Mutational analysis of a minibinder against a nucleotidyltransferase

The target is a nucleotidyltransferase, or possibly one domain of it, with the sequence: MRSDTERLRDILEAIENIEKYTKQGKQRFEQDELVYTWIVYHLQIIGEASSAMSKTFMENHLEIPWRDMIDFRNILVHEYFQIDSRIIWKVVTEELPNLKKMVLEILKKLHD

The starting design is a minibinder of 69 residues: SKAWALLRLLRGSPTMSAEELARSLKEFFEEHDMDEDDAEELERLIRNNASRDALRRFLKRIKEKFVDQ

Predicted structure:
């Protein structure tokens, strides 16, 4: 059974995998089905890890938008091919950088 | 954040009544910084008892502005 810290590292890794391809720009994301699928896959990983996080851990780290990430994963699972990809792009470019910063800060404290 | 909230609103809106959609749009605008002109239009739509379809068209326009930013 994975710990909350291990799940947090899963989230960080998924963010980094997404960043690998968001660096290549919006046009690549909109035109390349493999890039789109890769990004959506890792967004689902983030939601899965968030859903598995302990209630106590989530309550101690309310700066992280746990419910948003869980809800997003549920949307992706049900509407994968019908979601306006431009909204997915806004989420990955506007929300994930702050999420990454918060995850890194928490992981640093846990190492210390 | 605005992106998460808008996505949830867009997903839920097809099954909402006009009253539910108006309430959800009002809550969305109260919780986020929205263009003053858009807030005025929403107030006008609510005041005039706009139809479900009119509110959904308004929501679609809000989405298009958001993704174009």
């Amino acid at each position: 059974m994975r710990s909350d810290t291990e799940r947090l590292r899963d989230i960080l890794e998924a963010i980094e995998n997404i960043e690998k391809y968001t660096k290549q720009g919006k046009q690549r994301f909109e035109q390349d089905e493999l890039v789109y699928t890769w990004i959506v896959y890792h967004l689902q990983i983030i939601g899965e890890a968030s859903s598995a996080m302990s209630k106590t851990f989530m309550e101690n780290h309310l700066e992280i938008p746990w419910r948003d990430m869980i809800d997003f994963r549920n949307i992706l699972v049900h509407e994968y091919f019908q979601i306006d990809s431009r909204i997915i792009w806004k989420v990955v470019t506007e929300e994930l950088p702050n999420l990454k910063k918060m995850v890194l800060e928490i992981l640093k404290k846990l190492h210390d | 954040s605005k992106a998460w909230a808008l996505l949830r609103l867009l997903r839920g809106s097809p099954t909402m009544s006009a009253e539910e959609l108006a309430r959800s749009l009002k809550e969305f605008f109260e919780e986020h910084d929205m263009d003053e002109d858009d807030a005025e239009e929403l107030e006008r739509l609510i005041r005039n008892n706009a139809s479900r379809d009119a509110l959904r068209r308004f929501l679609k326009r809000i989405k298009e502005k958001f993704v174009d930013q």

The site is largely helical. Target residues M69, F72, I75, I87 and V91 form a hydrophobic patch, bordered by the acidic D68, D71, E79, D84 and E95 and the basic R86 and K90. The binder initially meets it with S1 at the N terminus, A3, W4, L7, R8 and R11 in helix 1, and K63, E64, F66 and V67 in helix 4.

All structures, and all effects on binding, are computed rather than measured. Each round mutates the working design, the best found so far, and a mutation is carried forward only where stated.

1. L10->A, in helix 1, is a predicted regression from the starting design. Binder L10 only grazes target I87, and the alanine variant cannot be placed on the target with confidence. So marginal a contact hardly explains the loss; the leucine may instead support the binder's own fold.

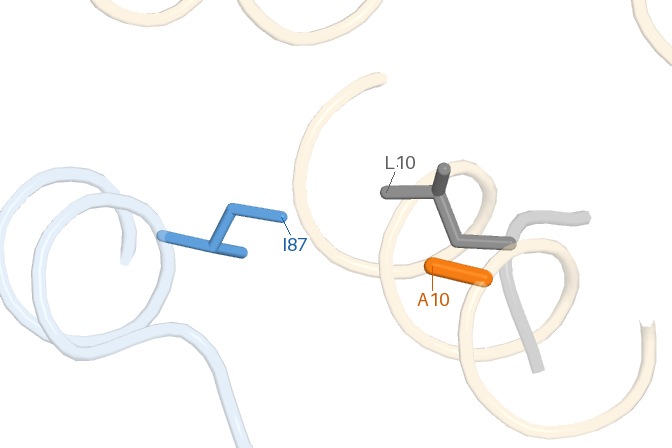
L10->A beside target I87, with the old side chain in gray, the new one in orange and the target in blue. Each close-up shows one of several predicted models, with close polar atoms joined by dashes; some don't hold up in repeat predictions, and the text doesn't count them.

2. A3->R/R11->A, both in helix 1, probably leaves the binder holding the target less tightly. Beforehand, binder A3 rests on target V91, while binder R11 lies along target I75 and forms a salt bridge with E79. The variant has no reliable pose, so crowding by the new arginine and loss of the old one are both possible causes.

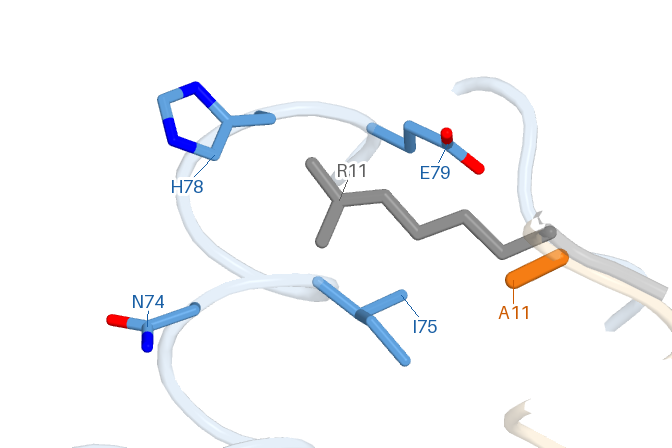
R11->A, laid onto the earlier design's pose, with target N74, I75, H78 and E79.

3. R8->K, in helix 1, gives a better predicted binder and enters the working design. Lysine keeps the salt bridge to target D68 but gives up arginine's packing against D71, and binder W4 loses its hydrogen bond to target E95. The positive charge still suits this acidic edge, although the contacts do not explain the gain.

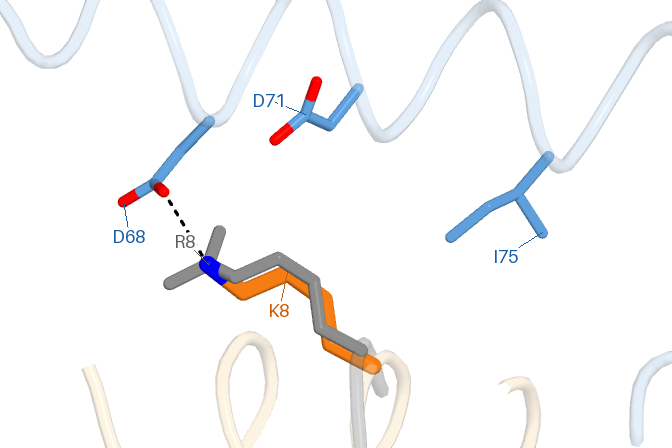
R8->K with target D68, D71 and I75.

4. After L7->F, in helix 1, predicted affinity is reduced. Leucine sits against target F72, I75 and I87, and phenylalanine reaches I83 as well, while binder S1 and R11 lose packing against target E95 and E79, respectively. The larger ring may disturb how the helix is seated.

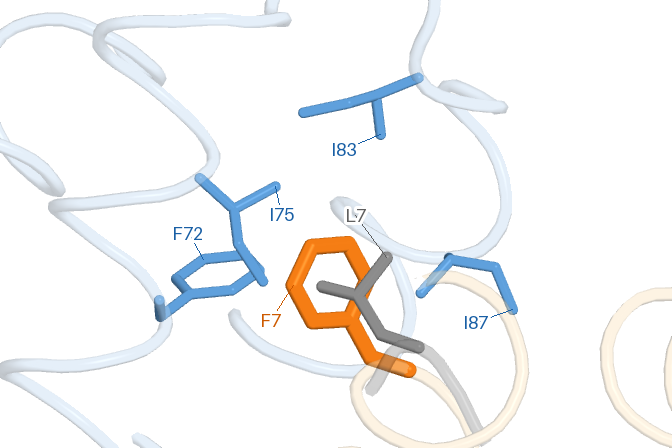
L7->F with target F72, I75, I83 and I87.

5. S1->T, at the N terminus, is computed to be a step back from the working design. Both residues touch target E95 and hydrogen-bond to it. Elsewhere, binder K8 gains a salt bridge to target D71 and binder A3 loses contact with target K90, an exchange that offers no clear explanation.

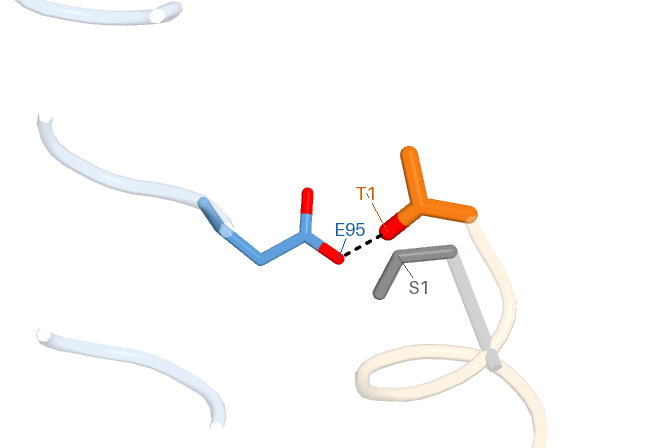
S1->T with target E95.

6. W4->I, in helix 1, is expected to make binding far tighter, and is carried forward. Tryptophan covers target D68, M69, F72 and V91 and hydrogen-bonds to D68, whereas isoleucine touches only D68 and F72. Binder A3 and Q69 also lose contacts, but binder S1 gains a backbone hydrogen bond to target D68, and binder K8 gains packing and a salt bridge with target D71. A compact aliphatic side chain plausibly lets the helix settle against the acidic edge.

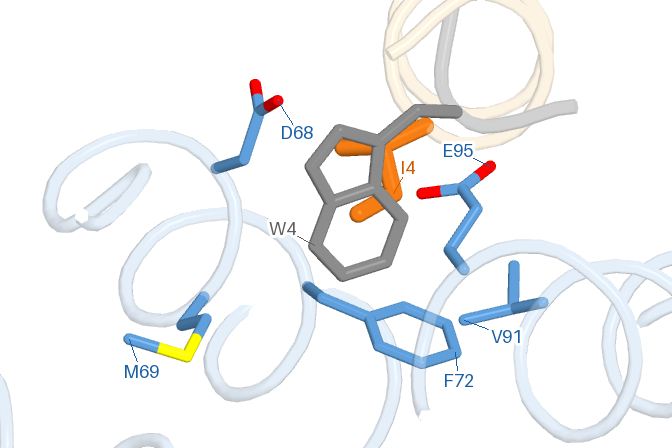
W4->I with target D68, M69, F72, V91 and E95.

7. E64->V, in helix 4, yields a worse predicted binder. Glutamate forms a salt bridge with target R86 while lying near the like-charged D84; valine makes no lasting contact. The attraction to R86 appears to outweigh any repulsion from D84.

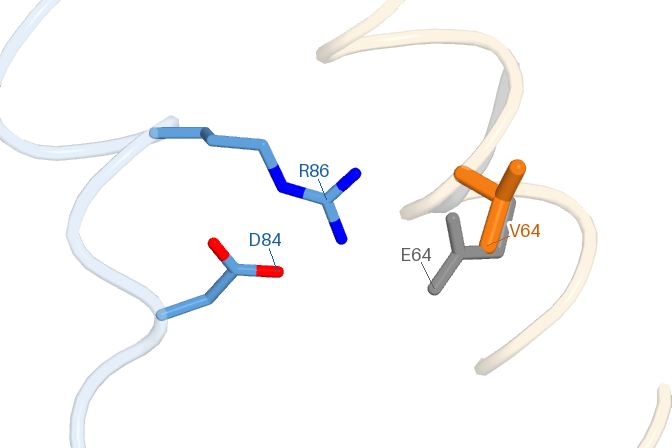
E64->V with target D84 and R86.

8. Modelled affinity falls after F66->W/Q69->E, in helix 4 and the C-terminal loop. Tryptophan retains phenylalanine's packing and backbone hydrogen bond with target K90 and adds I87, while binder V67 shifts from target I87 to K90. Binder residue 69 only brushes K90 in either form. The larger ring may displace its neighbour, but the two mutations cannot be separated.

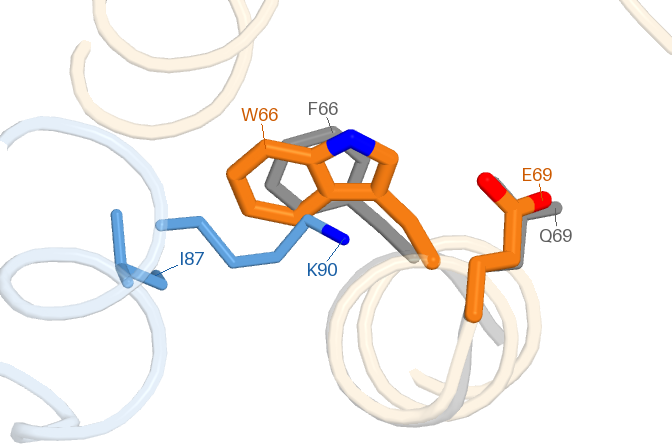
F66->W/Q69->E with target I87 and K90.

9. L7->M/K63->H, in helices 1 and 4, is a large predicted regression. Methionine keeps leucine's current contacts with target F72 and I87 and adds I75. Histidine still touches target I87, but replaces lysine's salt bridge to D84 with a hydrogen bond and packing. Since histidine is mostly uncharged at neutral pH, the lost charge pair is a plausible cause, though it is not tested alone.

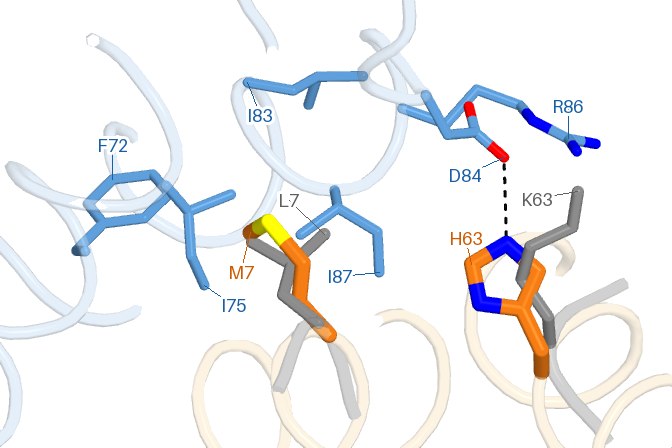
L7->M/K63->H with target F72, I75, I83, D84, R86 and I87.

10. S1->M/R11->S is predicted to tighten binding, and both mutations join the working design. Methionine keeps the backbone hydrogen bond to target D68 and trades serine's hydrogen bond to E95 for packing against target P65, M69 and E95. At binder position 11, serine stays against target I75 and meets E79 through a hydrogen bond instead of a salt bridge. Binder K2 gains a backbone hydrogen bond to target E95, and binder A3 regains target K90 and V91. Better anchoring of the N terminus may be responsible, but the gain belongs to the pair.

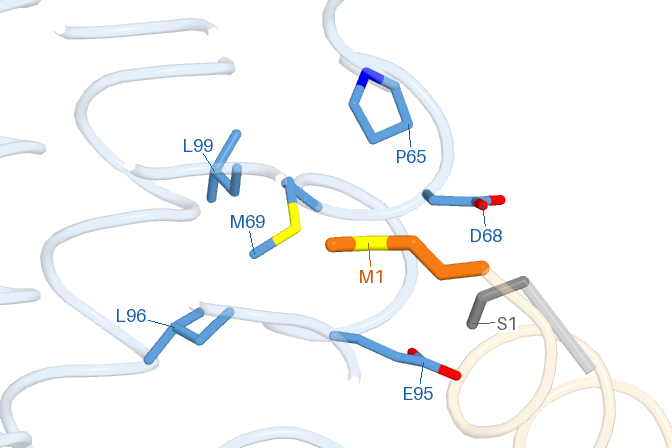
S1->M with target P65, D68, M69, E95, L96 and L99.

11. I4->F produces a far worse binder in the model. Isoleucine by now contacts target D68, M69, F72 and V91; phenylalanine loses D68 and M69 and leans on E95. Binder M1 also loses its hold on target D68 and M69. Together with round 6, this suggests that an aromatic ring here keeps the start of the helix from seating well.

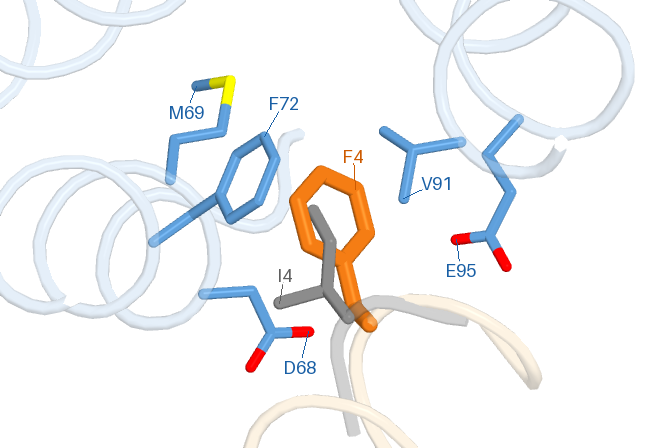
I4->F with target D68, M69, F72, V91 and E95.

12. Predicted affinity after L7->A is about the same, and the working design keeps leucine. Alanine retains contact with target F72 but no longer reaches I75 or I87. Those contacts evidently contribute less than their place in the hydrophobic patch would suggest.

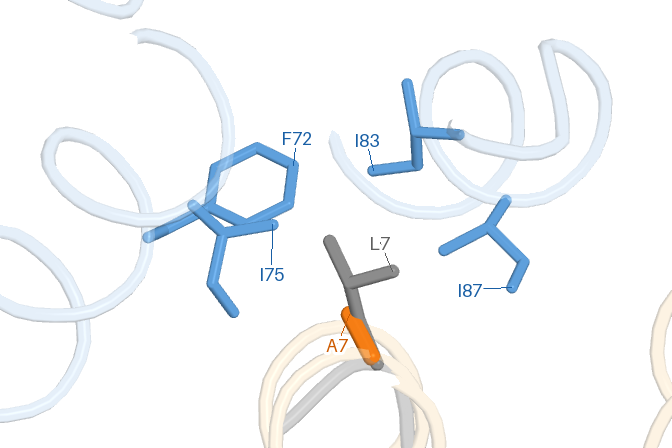
L7->A with target F72, I75, I83 and I87.

13. A3->M/L7->F is computed to fall far behind the working design. Methionine keeps alanine's contact with target K90 but exchanges V91 for packing against I87 and E95, and phenylalanine again adds I83. Binder M1 separates from target M69, and binder F66 from target K90. Added bulk may prop the interface open; L7->F was unfavorable alone, but the share of A3->M is unknown.

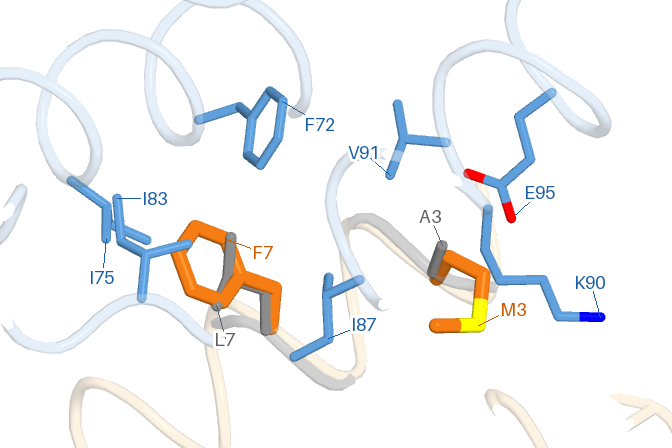
A3->M/L7->F with target F72, I75, I83, I87, K90, V91 and E95.

14. L6->I, in helix 1, is expected to leave binding about as tight, and is not retained. Neither side chain contacts the target steadily, which fits the outcome. Elsewhere, binder L7 gains target I83 and binder I4 loses its backbone hydrogen bond to target E95, with no evident net effect.

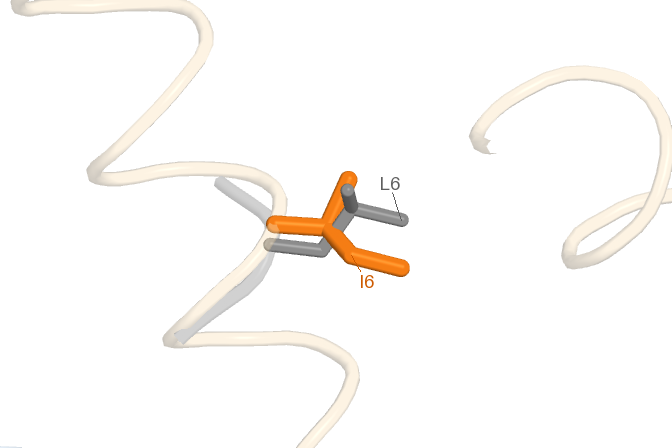
L6->I, with no target residue near enough to be drawn.

15. K8->Y makes for a worse predicted binder. Tyrosine preserves lysine's packing against target D71 and I75 but cannot form its salt bridges to D68 and D71. The changes elsewhere match those of the neutral round 14, which points to the lost positive charge as the cause.

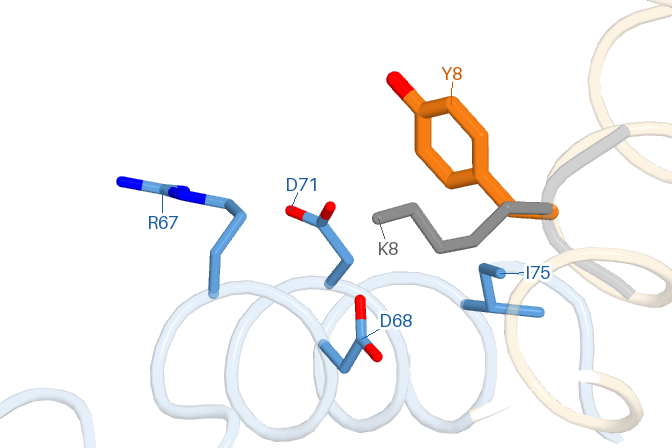
K8->Y with target R67, D68, D71 and I75.

16. After S11->K/P14->Q, both in helix 1, computed affinity is essentially unchanged. Lysine keeps target I75 and replaces serine's hydrogen bond to E79 with packing and a salt bridge, while binder residue 14 has no stable contact in either form. The restored charge pair brings no apparent benefit, perhaps because water competes for it.

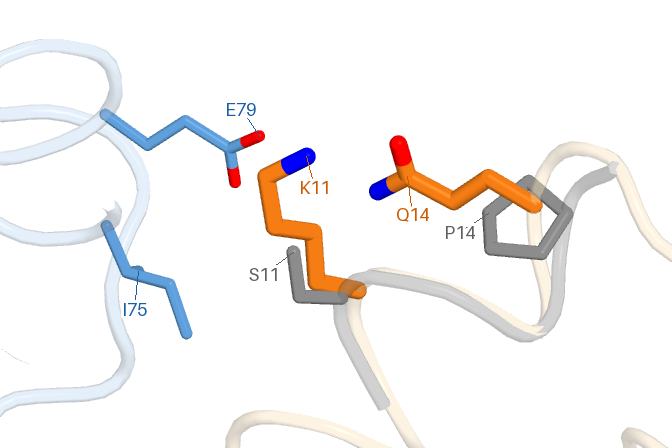
S11->K/P14->Q with target I75 and E79.

17. S11->N is predicted to be about level with the working design. Asparagine stays against target I75 but drops serine's hydrogen bond to E79. A polar link to E79 therefore seems dispensable in this design.

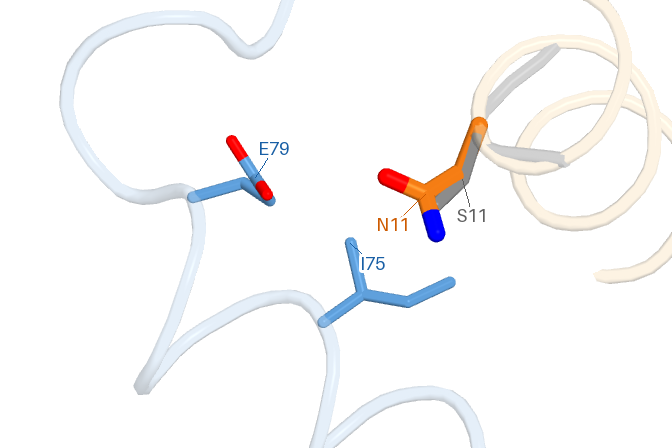
S11->N with target I75 and E79.

18. H32->F/R56->Q, in a loop and helix 4 respectively, is expected to leave the target held about as tightly. Neither position engages the target steadily before or after, so the altered chemistry presumably has little bearing on the interface.

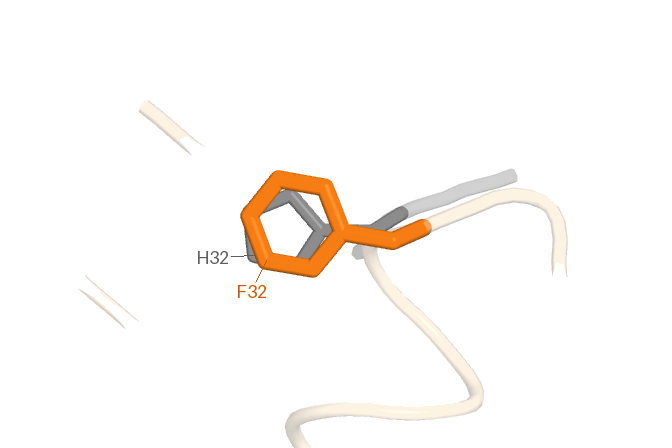
H32->F, with no target residue near enough to be drawn.

19. E64->W/F66->E, in helix 4, gives a far worse predicted binder. Tryptophan merely grazes target R86, where glutamate formed a salt bridge. The new glutamate at binder position 66 keeps the backbone hydrogen bond to target K90 but loses phenylalanine's packing, and binder Q69 loses its own backbone bond to K90. The missing salt bridge echoes round 7, and the lost packing may add to the cost.

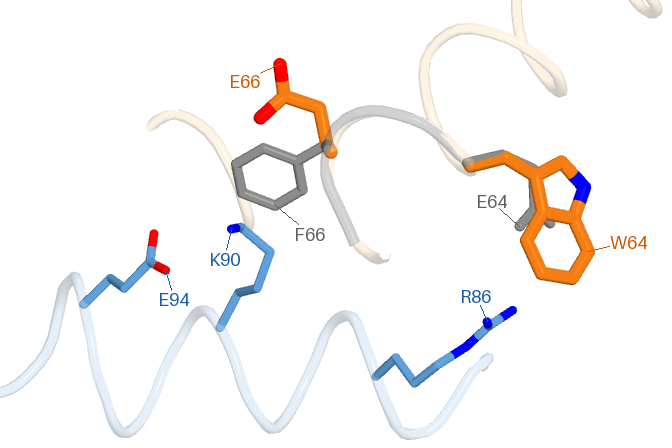
E64->W/F66->E with target R86, K90 and E94.

The best design overall is that of round 10, which carries S1->M/W4->I/R8->K/R11->S. It is predicted to bind far better than the starting design, and its interface is modelled with confidence.

Its sequence is: MKAIALLKLLSGSPTMSAEELARSLKEFFEEHDMDEDDAEELERLIRNNASRDALRRFLKRIKEKFVDQ

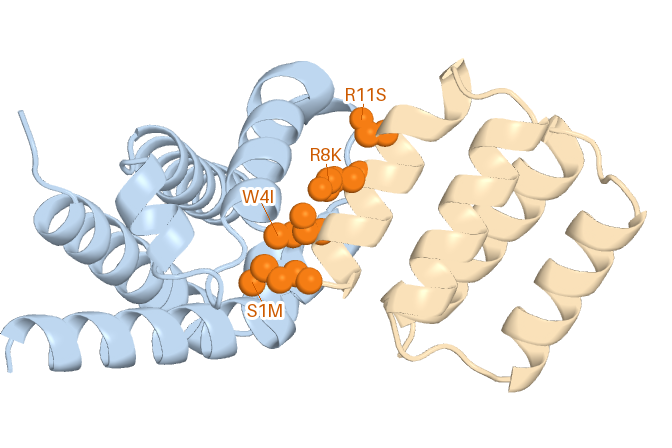
The final complex, with the target in pale blue, the binder in pale orange and the side chains that differ from the start as orange spheres.

Against this target, the predictions favor compact hydrophobic packing flanked by complementary charges. In helix 1, binder position 4 is best served by an aliphatic side chain, isoleucine, against target M69, F72 and V91, and position 8 by a lysine facing target D68 and D71. Methionine at position 1, reaching target P65 and M69, is favored in combination with serine at 11. Position 7 accepts leucine or alanine, and position 11 tolerates several polar residues.

In helix 4, the predictions favor keeping binder E64 paired with target R86. Paired mutations also suggest, less directly, keeping binder K63 opposite target D84, binder F66 against target K90 and, in helix 1, a small residue at position 3. Binder L10 is worth preserving despite its slight contact. The changes to avoid are aromatic rings at positions 4 and 7, threonine at position 1, and removal of the charges at positions 8 and 64, and probably 63.